# Editing a minibinder against a Saccharothrix DUF4440 protein

Target, a DUF4440 domain-containing protein from Saccharothrix: MIARTPEELPALFAEAFNEGDPSGLHEPGARPDELDGHLELRDRMTVVTRKVITRGDLALLIVDWSIGDVTGTATDVARRGPDGGWRYAIDNPSGVA

Starting binder, 80 residues in three helices: QSFLESLYLMMEVIKELLKDPKTDKKDKEILKEVLKQSKKPYKFYKKYKRKGVSNKEAYKNIEEYYKAFSKKLEKILKKQ

Predicted starting complex, target first:
């Protein structure tokens, strides 16, 4: 599963999350500590992308997410790799927090 | 990737985007607000991390900043 644009990355991540394996959509070392806890909620993730600011191989993403009754606004950075695939380089599910 | 690492790296990316002449005015407004709202939680969390407090405890003490930021961001995005 590869995102070819930064705009499609949140939806692809939610799809992978809902299948139980979001691996491959983060750069090595970018997996947030919170992700295992979110997976343990055992509910579906939905996302609404509020803003994407893209400059070259970097993009800032602001994404509203929900997993059942648990919600948040992520402020993420994605990066295009050598294979042309966009991956989360920074996954901050609590916004600026 | 820990919360502190994520926040620090995001702030550095935002600073670079703000320097980029291709970044238009409305994008700069959003970036400046994210950066502004990140500075105090970053300093606060870093202080707690140095003192050995858990990530959960550090986050709890800055939760009100997160809630206020989310509301302010909502207003900025609706103006677009």
């Amino acid at each position: 599963m590869i995102a070819r644009t930064p705009e499609e990355l949140p939806a692809l991540f939610a799809e992978a999350f809902n299948e139980g394996d979001p691996s491959g959509l983060h750069e090595p070392g970018a997996r947030p500590d919170e992700l295992d806890g979110h997976l343990e909620l055992r509910d579906r993730m939905t996302v609404v992308t509020r803003k994407v600011i893209t400059r070259g191989d970097l993009a800032l993403l602001i994404v509203d997410w929900s997993i059942g009754d648990v919600t948040g606004t992520a402020t993420d950075v994605a990066r295009r790799g050598p294979d042309g695939g966009w991956r989360y380089a920074i996954d901050n599910p609590s916004g600026v927090a | 990737q820990s919360f502190l690492e994520s926040l620090y790296l995001m702030m550095e990316v935002i600073k670079e985007l703000l320097k980029d002449p291709k970044t238009d005015k409305k994008d700069k407004e959003i970036l400046k607000e994210v950066l502004k709202q990140s500075k105090k939680p970053y300093k606060f969390y870093k202080k707690y991390k140095r003192k050995g407090v858990s990530n959960k405890e550090a986050y709890k003490n800055i939760e009100e900043y997160y809630k206020a930021f989310s509301k302010k961001l909502e207003k900025i995005l609706k103006k677009q």

The site spanned several target strands and adjoining loops. On the target, I53, L60, I62, V77 and I90 formed a hydrophobic surface, bordered by basic R50, K51 and R55. Acidic D33 and E34 lay near the binder's N-terminus, and the target's tail, S94 to A97, met helices 1 and 3.

All structures and outcomes here were computed, and none was measured at the bench. Each variant was made from the baseline, the best design up to that point, and compared with it.

## 1. K22→I/S38→A

Binder K22, in the loop after helix 1, grazed target R55, while S38 in helix 2 had no regular partner. The variant ranked lower and was dropped. It could not be placed reliably on the target, so no contacts explained the loss.

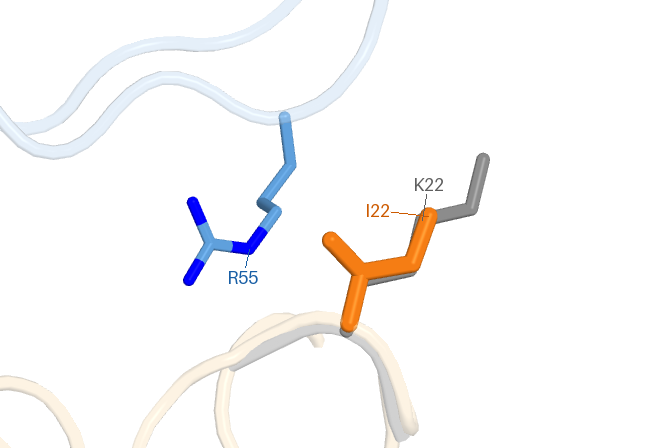
K22→I near target R55, with the old side chain in gray, the new one in orange and the target in blue. Here and below, any dashes link polar atoms that lie close in one sampled model; the discussion ignores those that don't recur across predictions.

## 2. S2→K/S6→L

Binder S2, near the N-terminus, brushed target D33, and S6 in helix 1 lightly touched target I90, D91 and N92. The pair was predicted to diminish binding and was not kept. The binding mode became uncertain, and neither edit could be singled out.

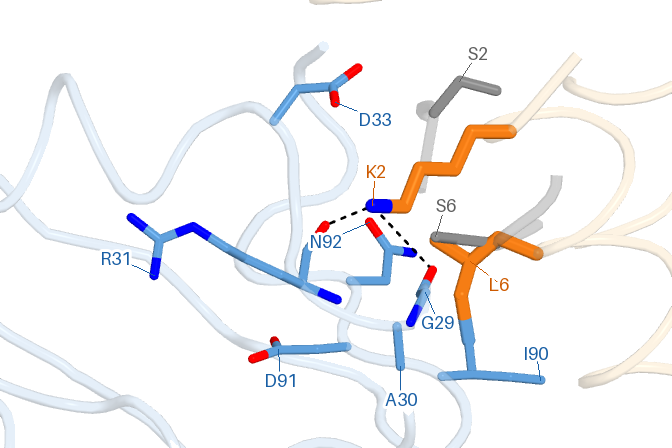
S6→L and S2→K, with target residues including D33, I90, D91 and N92.

## 3. D27→L/Y59→M

Binder D27 in helix 2 formed salt bridges with target K51 and R55 and lay against I53. Binder Y59 in helix 3 rested on target A97. By the model, the variant was far less likely to bind, and the starting design remained the baseline.

No dependable placement emerged. Leucine cannot balance two positive side chains, so losing the salt bridges was a plausible cause, although Y59→M may have contributed.

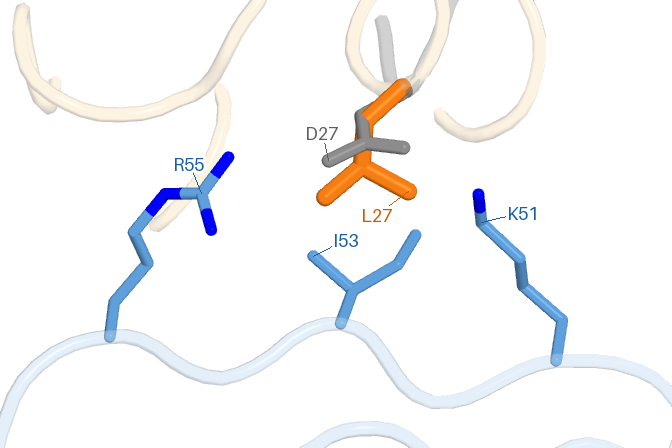
D27→L beside target K51, I53 and R55, with the variant overlaid on the baseline's pose.

## 4. F69→Y/E74→D

In binder helix 3, F69 lay against target V96 and E74 formed a salt bridge with target R50. Predicted affinity was higher, and both edits entered the baseline.

Y69 kept the V96 contact, reached target G95 and hydrogen-bonded to T75, while the shorter D74 preserved the salt bridge. A close approach of like charges, binder K26 and target K51, also disappeared. The new hydroxyl bond or the reduced repulsion may have helped, but the edits were not tested separately.

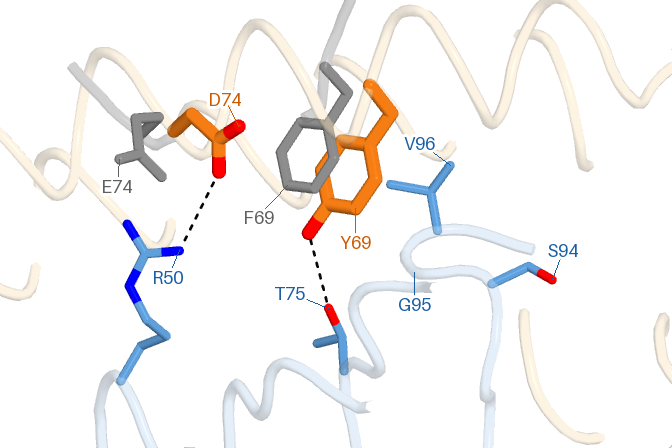
F69→Y and E74→D, with target R50, T75, G95 and V96.

## 5. L17→F/Y66→H

Binder L17 in helix 1 contacted target R55 and L60, and Y66 in helix 3 lay along target S94, V96 and A97. The combination was computed to be favorable and was carried forward.

F17 spread across target I53, R55, L58 and A59, suggesting that the ring covered this patch more fully. H66 stayed against S94 and A97 and hydrogen-bonded to the A97 backbone. Binder I30 and I62 also gained contacts with target I53 and A97, respectively. Either edit could have supplied the gain.

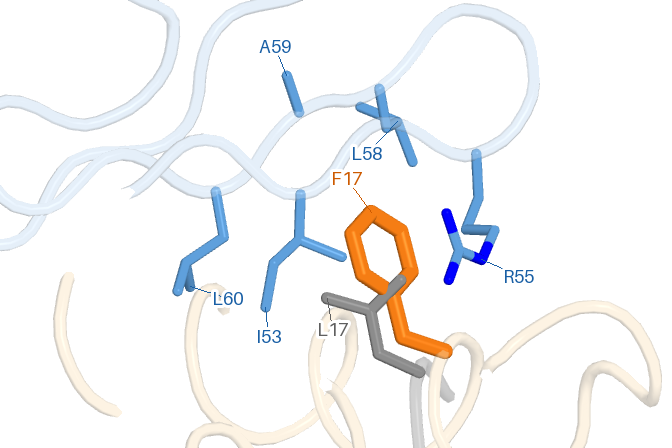
L17→F among target I53, R55, L58, A59 and L60.

## 6. F17→L/I30→T

Binder F17 covered target I53, R55, L58 and A59, and I30 in helix 2 also touched I53. The variant ranked about level with the baseline and was not adopted.

L17 retained only R55, while T30 still met I53. Binder Q1 and Q80 gained hydrogen bonds to target D33 and K51, respectively. Leucine may have been adequate at position 17, or the other changes may have offset a loss.

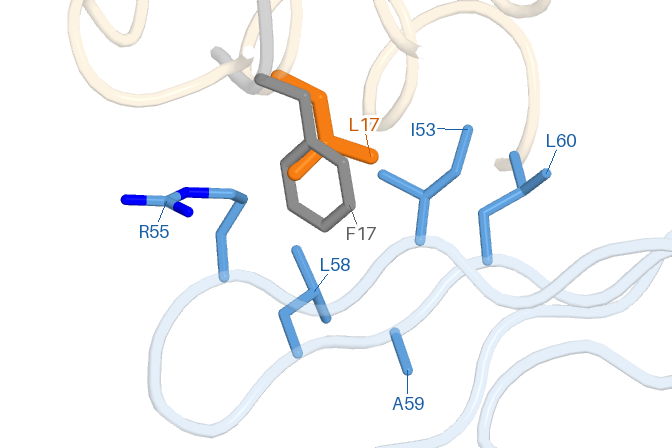
F17→L among target I53, R55, L58, A59 and L60.

## 7. Y59→F/L73→M

In binder helix 3, Y59 only skimmed target S94 and A97, while L73 sat against target I62. Predicted affinity was essentially unchanged, and the baseline stood. F59 made no lasting contact and M73 just reached I62, suggesting some tolerance for similar side chains at both positions.

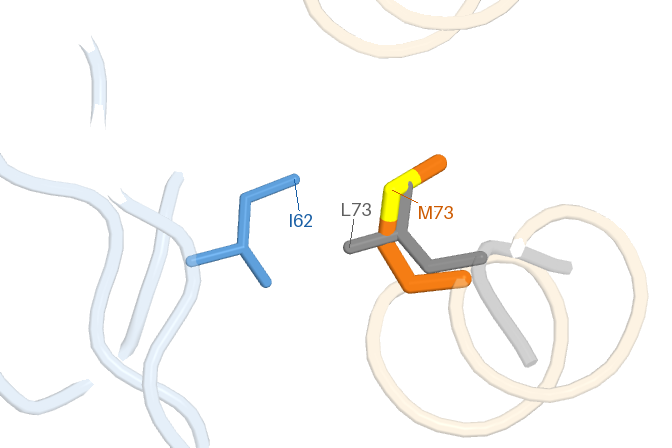
L73→M next to target I62.

## 8. D24→E/Y69→H

Binder loop residue D24 grazed target R55, while Y69 hydrogen-bonded to target T75 and contacted G95 and V96. The pair was computed to be roughly neutral and was not kept.

Neither new residue held a steady contact, and other contacts with the target's tail shifted or vanished, while binder Q1 gained a backbone hydrogen bond with target D33. The Y69 bond therefore appeared dispensable, a reason for caution in crediting it for variant 4.

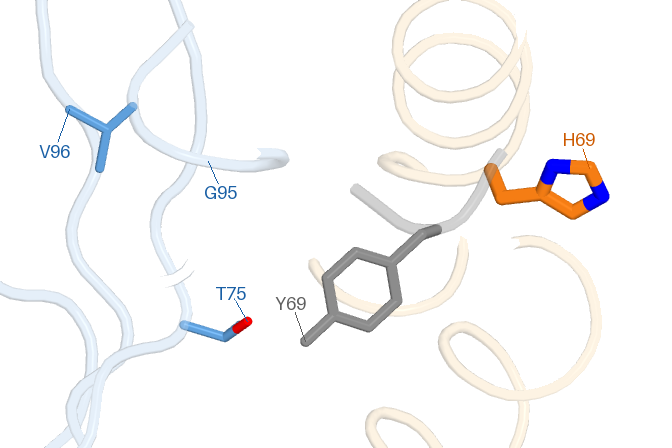
Y69→H near target T75, G95 and V96.

## 9. S6→R

Binder S6 in helix 1 made only glancing contact with target I90 and N92. This single edit was predicted to boost binding and joined the baseline.

R6 formed a salt bridge with target E34, lay against I90, and hydrogen-bonded to N92 and the D91 backbone. Arginine probably suited this mixed surface because its long stem can cover a hydrophobic residue while its charged tip reaches polar partners beyond serine's range.

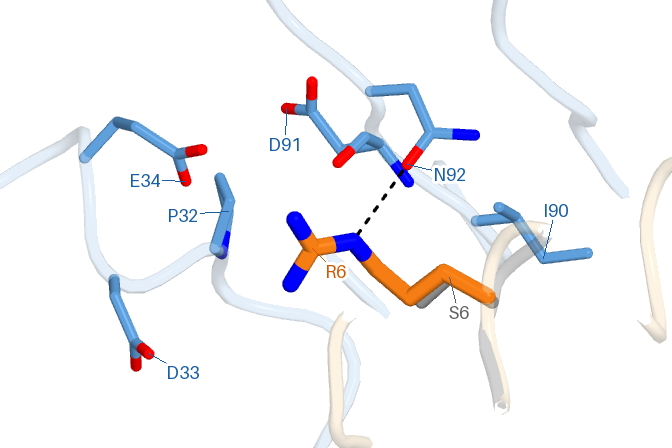
S6→R, with target E34, I90, D91 and N92.

## 10. M10→Q/T23→E

Binder M10 in helix 1 rested on target T75 and V96, and loop residue T23 hydrogen-bonded to target R55. Predicted affinity was far lower, and both edits were discarded.

Q10 kept T75 and bonded to target N92 but lost V96. Binder E23 and D20 formed salt bridges with R55, which lost its links to binder D27 and the K22 backbone. Placing a polar amide in a hydrophobic spot, rearranging the R55 network, or both may have outweighed the new bonds.

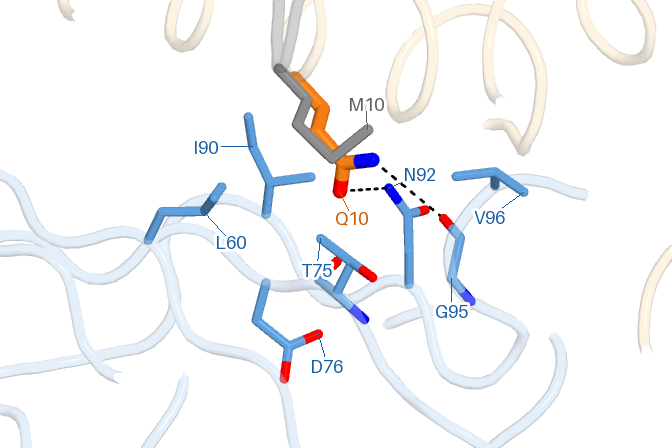
M10→Q, with target residues including T75, N92 and V96.

## 11. Q1→M/I30→T

Binder Q1 hydrogen-bonded to the target backbone at G29 and A89, and I30 in helix 2 now lay against target K51. By the model, this variant was more likely to bind, and it became the baseline.

M1 only brushed G29 and A89. T30 contacted target I53, and neighboring binder L31 gained target L60. Helix 2 may have settled more snugly, but I30→T had also been part of neutral variant 6, so the credit remained unclear.

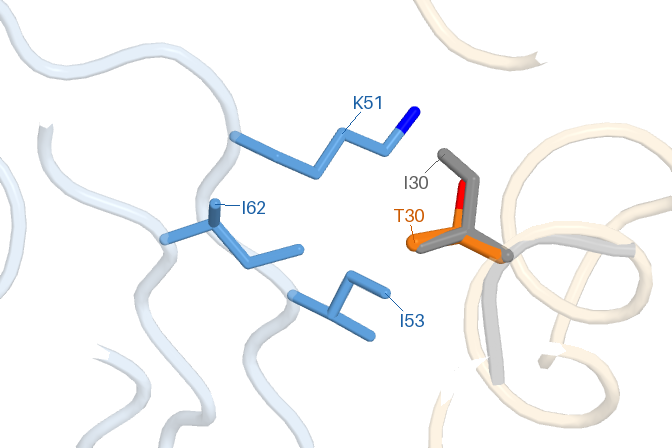
I30→T near target K51, I53 and I62.

## 12. I62→V/Q80→T

Binder I62 in helix 3 touched target A97, and the binder's C-terminal Q80 hydrogen-bonded to target K51. The variant ranked lower and was set aside.

V62 still reached A97, but T80 lost the hydrogen bond and binder L31 lost target L60. Either loss could have accounted for the decline.

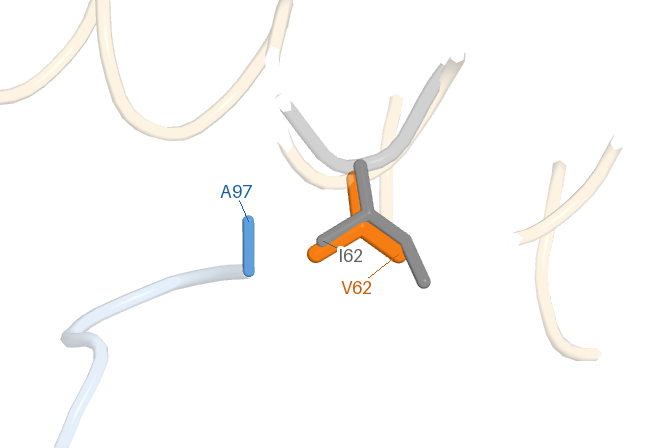
Binder I62→V beside target A97.

## 13. H66→Y

In this baseline, binder H66 lay against target S94 and hydrogen-bonded to its backbone. Restoring tyrosine was computed to be strongly unfavorable, so histidine stayed.

Y66 contacted S94 and A97 and bonded to the A97 backbone instead. Binder Y59 gained a bond to S94, while binder I62 lost A97. The larger ring may have disturbed the fit of the target's tail against helix 3, though the contacts did not explain so large a drop.

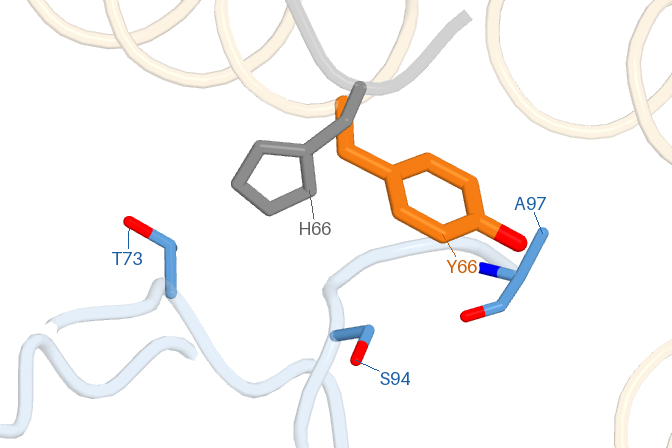
H66→Y, with target T73, S94 and A97.

## 14. E64→P

Binder E64 in helix 3 had no consistent target partner. The ranking stayed about the same, and the edit was not retained. P64 likewise stayed off the interface, while binder P41 gained target A97. Proline usually destabilizes helices, so this result did not establish that the fold would tolerate it.

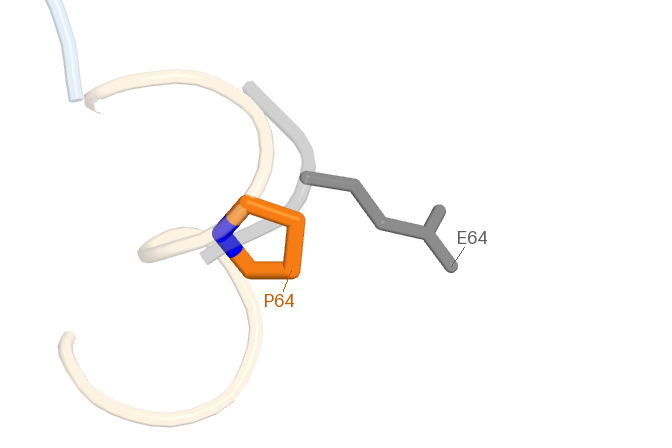
E64→P, with no target residue close enough to be drawn.

## 15. R50→K/H66→Y

The binder's own R50, in helix 2, made no regular target contact, while H66 touched and hydrogen-bonded to target S94. The variant ranked far lower and was dropped.

K50 remained unengaged. Y66 lay along target S94, G95 and V96 without the hydrogen bond, and binder F3, L7 and P41 lost contacts with the tail. Given variant 13, tyrosine was the likelier cause.

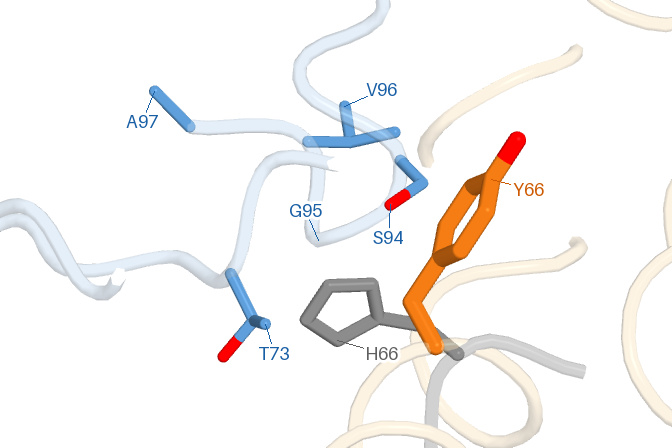
H66→Y, with target T73 and S94 through A97.

## 16. R6→G/L73→F

Binder R6 contacted target P32 and I90 and made polar links to E34, D91 and N92. Binder L73 rested on target I62. The pair was predicted to diminish binding greatly and was not kept.

G6 merely skimmed I90 and N92, while F73 maintained the I62 contact. Binder M1 gained backbone hydrogen bonds, but several contacts with the target's tail disappeared. Losing arginine's network probably mattered most, although glycine's flexibility or phenylalanine's bulk could have added to the cost.

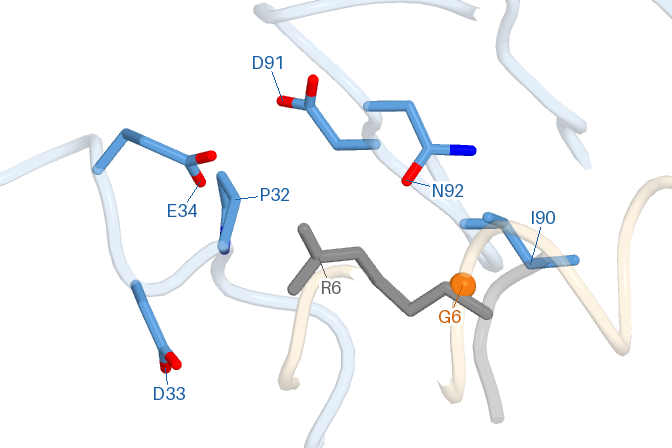
R6→G, with target P32, E34, I90, D91 and N92.

## 17. F17→A/K26→R

Binder F17 lay across target I53, R55, L58 and A59, and K26 in helix 2 just reached target K51. The model rated the variant much less likely to bind, leaving the baseline in place.

Neither new residue engaged the target steadily. Binder K22 lost its backbone bond to R55, and binder L31 lost target L60. Since leucine had been tolerated in variant 6, alanine was probably too small for this patch, though K26→R was not tested alone.

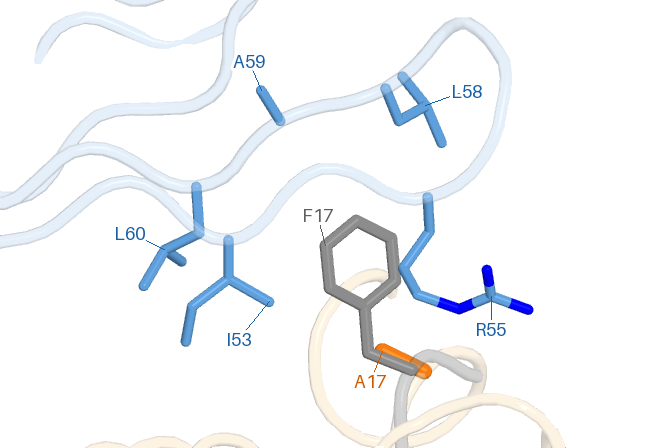
F17→A among target I53, R55, L58, A59 and L60.

## 18. R6→P

Binder R6 tied helix 1 to target P32, E34, I90, D91 and N92. Predicted affinity was much lower with proline, so arginine was retained.

P6 made only faint contact with I90 and N92. As with glycine, the salt bridge and hydrogen bonds vanished, which likely drove the decline. Proline may also have distorted the helix.

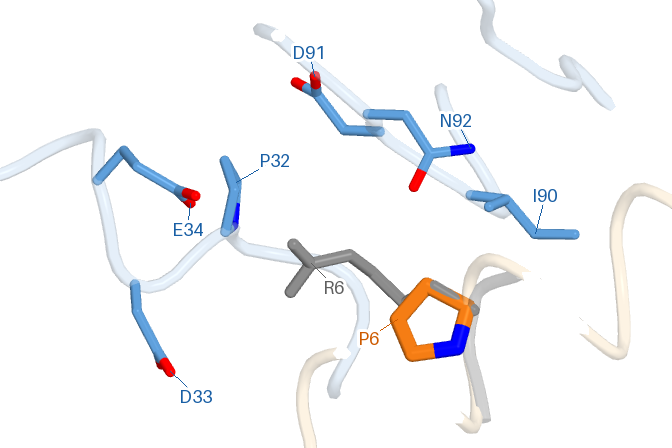
R6→P, with target P32, E34, I90, D91 and N92.

## The resulting design

Variant 11 was the best overall, carrying Q1→M/S6→R/L17→F/I30→T/Y66→H/F69→Y/E74→D. It ranked far higher than the start, and its interface was predicted with confidence.

Final sequence: MSFLERLYLMMEVIKEFLKDPKTDKKDKETLKEVLKQSKKPYKFYKKYKRKGVSNKEAYKNIEEYHKAYSKKLDKILKKQ

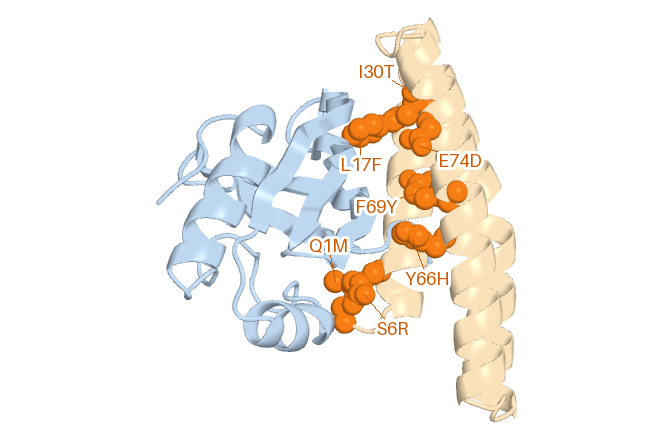
The final complex, with the target in pale blue, the binder in pale orange and side chains that differ from the start as orange spheres.

## What the predictions favored

Single edits gave the clearest evidence at two binder positions. The predictions favored arginine at 6, spanning target E34 and I90 to N92, and histidine over tyrosine at 66, beside target S94.

Paired edits suggested a sizeable hydrophobic residue, phenylalanine or leucine, at binder position 17. They also supported keeping nonpolar M10 against target T75, and acidic D27 with polar T23 around target K51 and R55. Binder V13, I14 and L31 covered the hydrophobic strands but were never varied. Either acid at position 74 paired with target R50, and positions 59, 69 and 73 showed some latitude.

The predictions argued against glycine or proline at binder position 6 and tyrosine at 66. Less directly, they disfavored alanine at 17, a polar residue at 10, and edits that removed or displaced the binder's salt bridges from D27.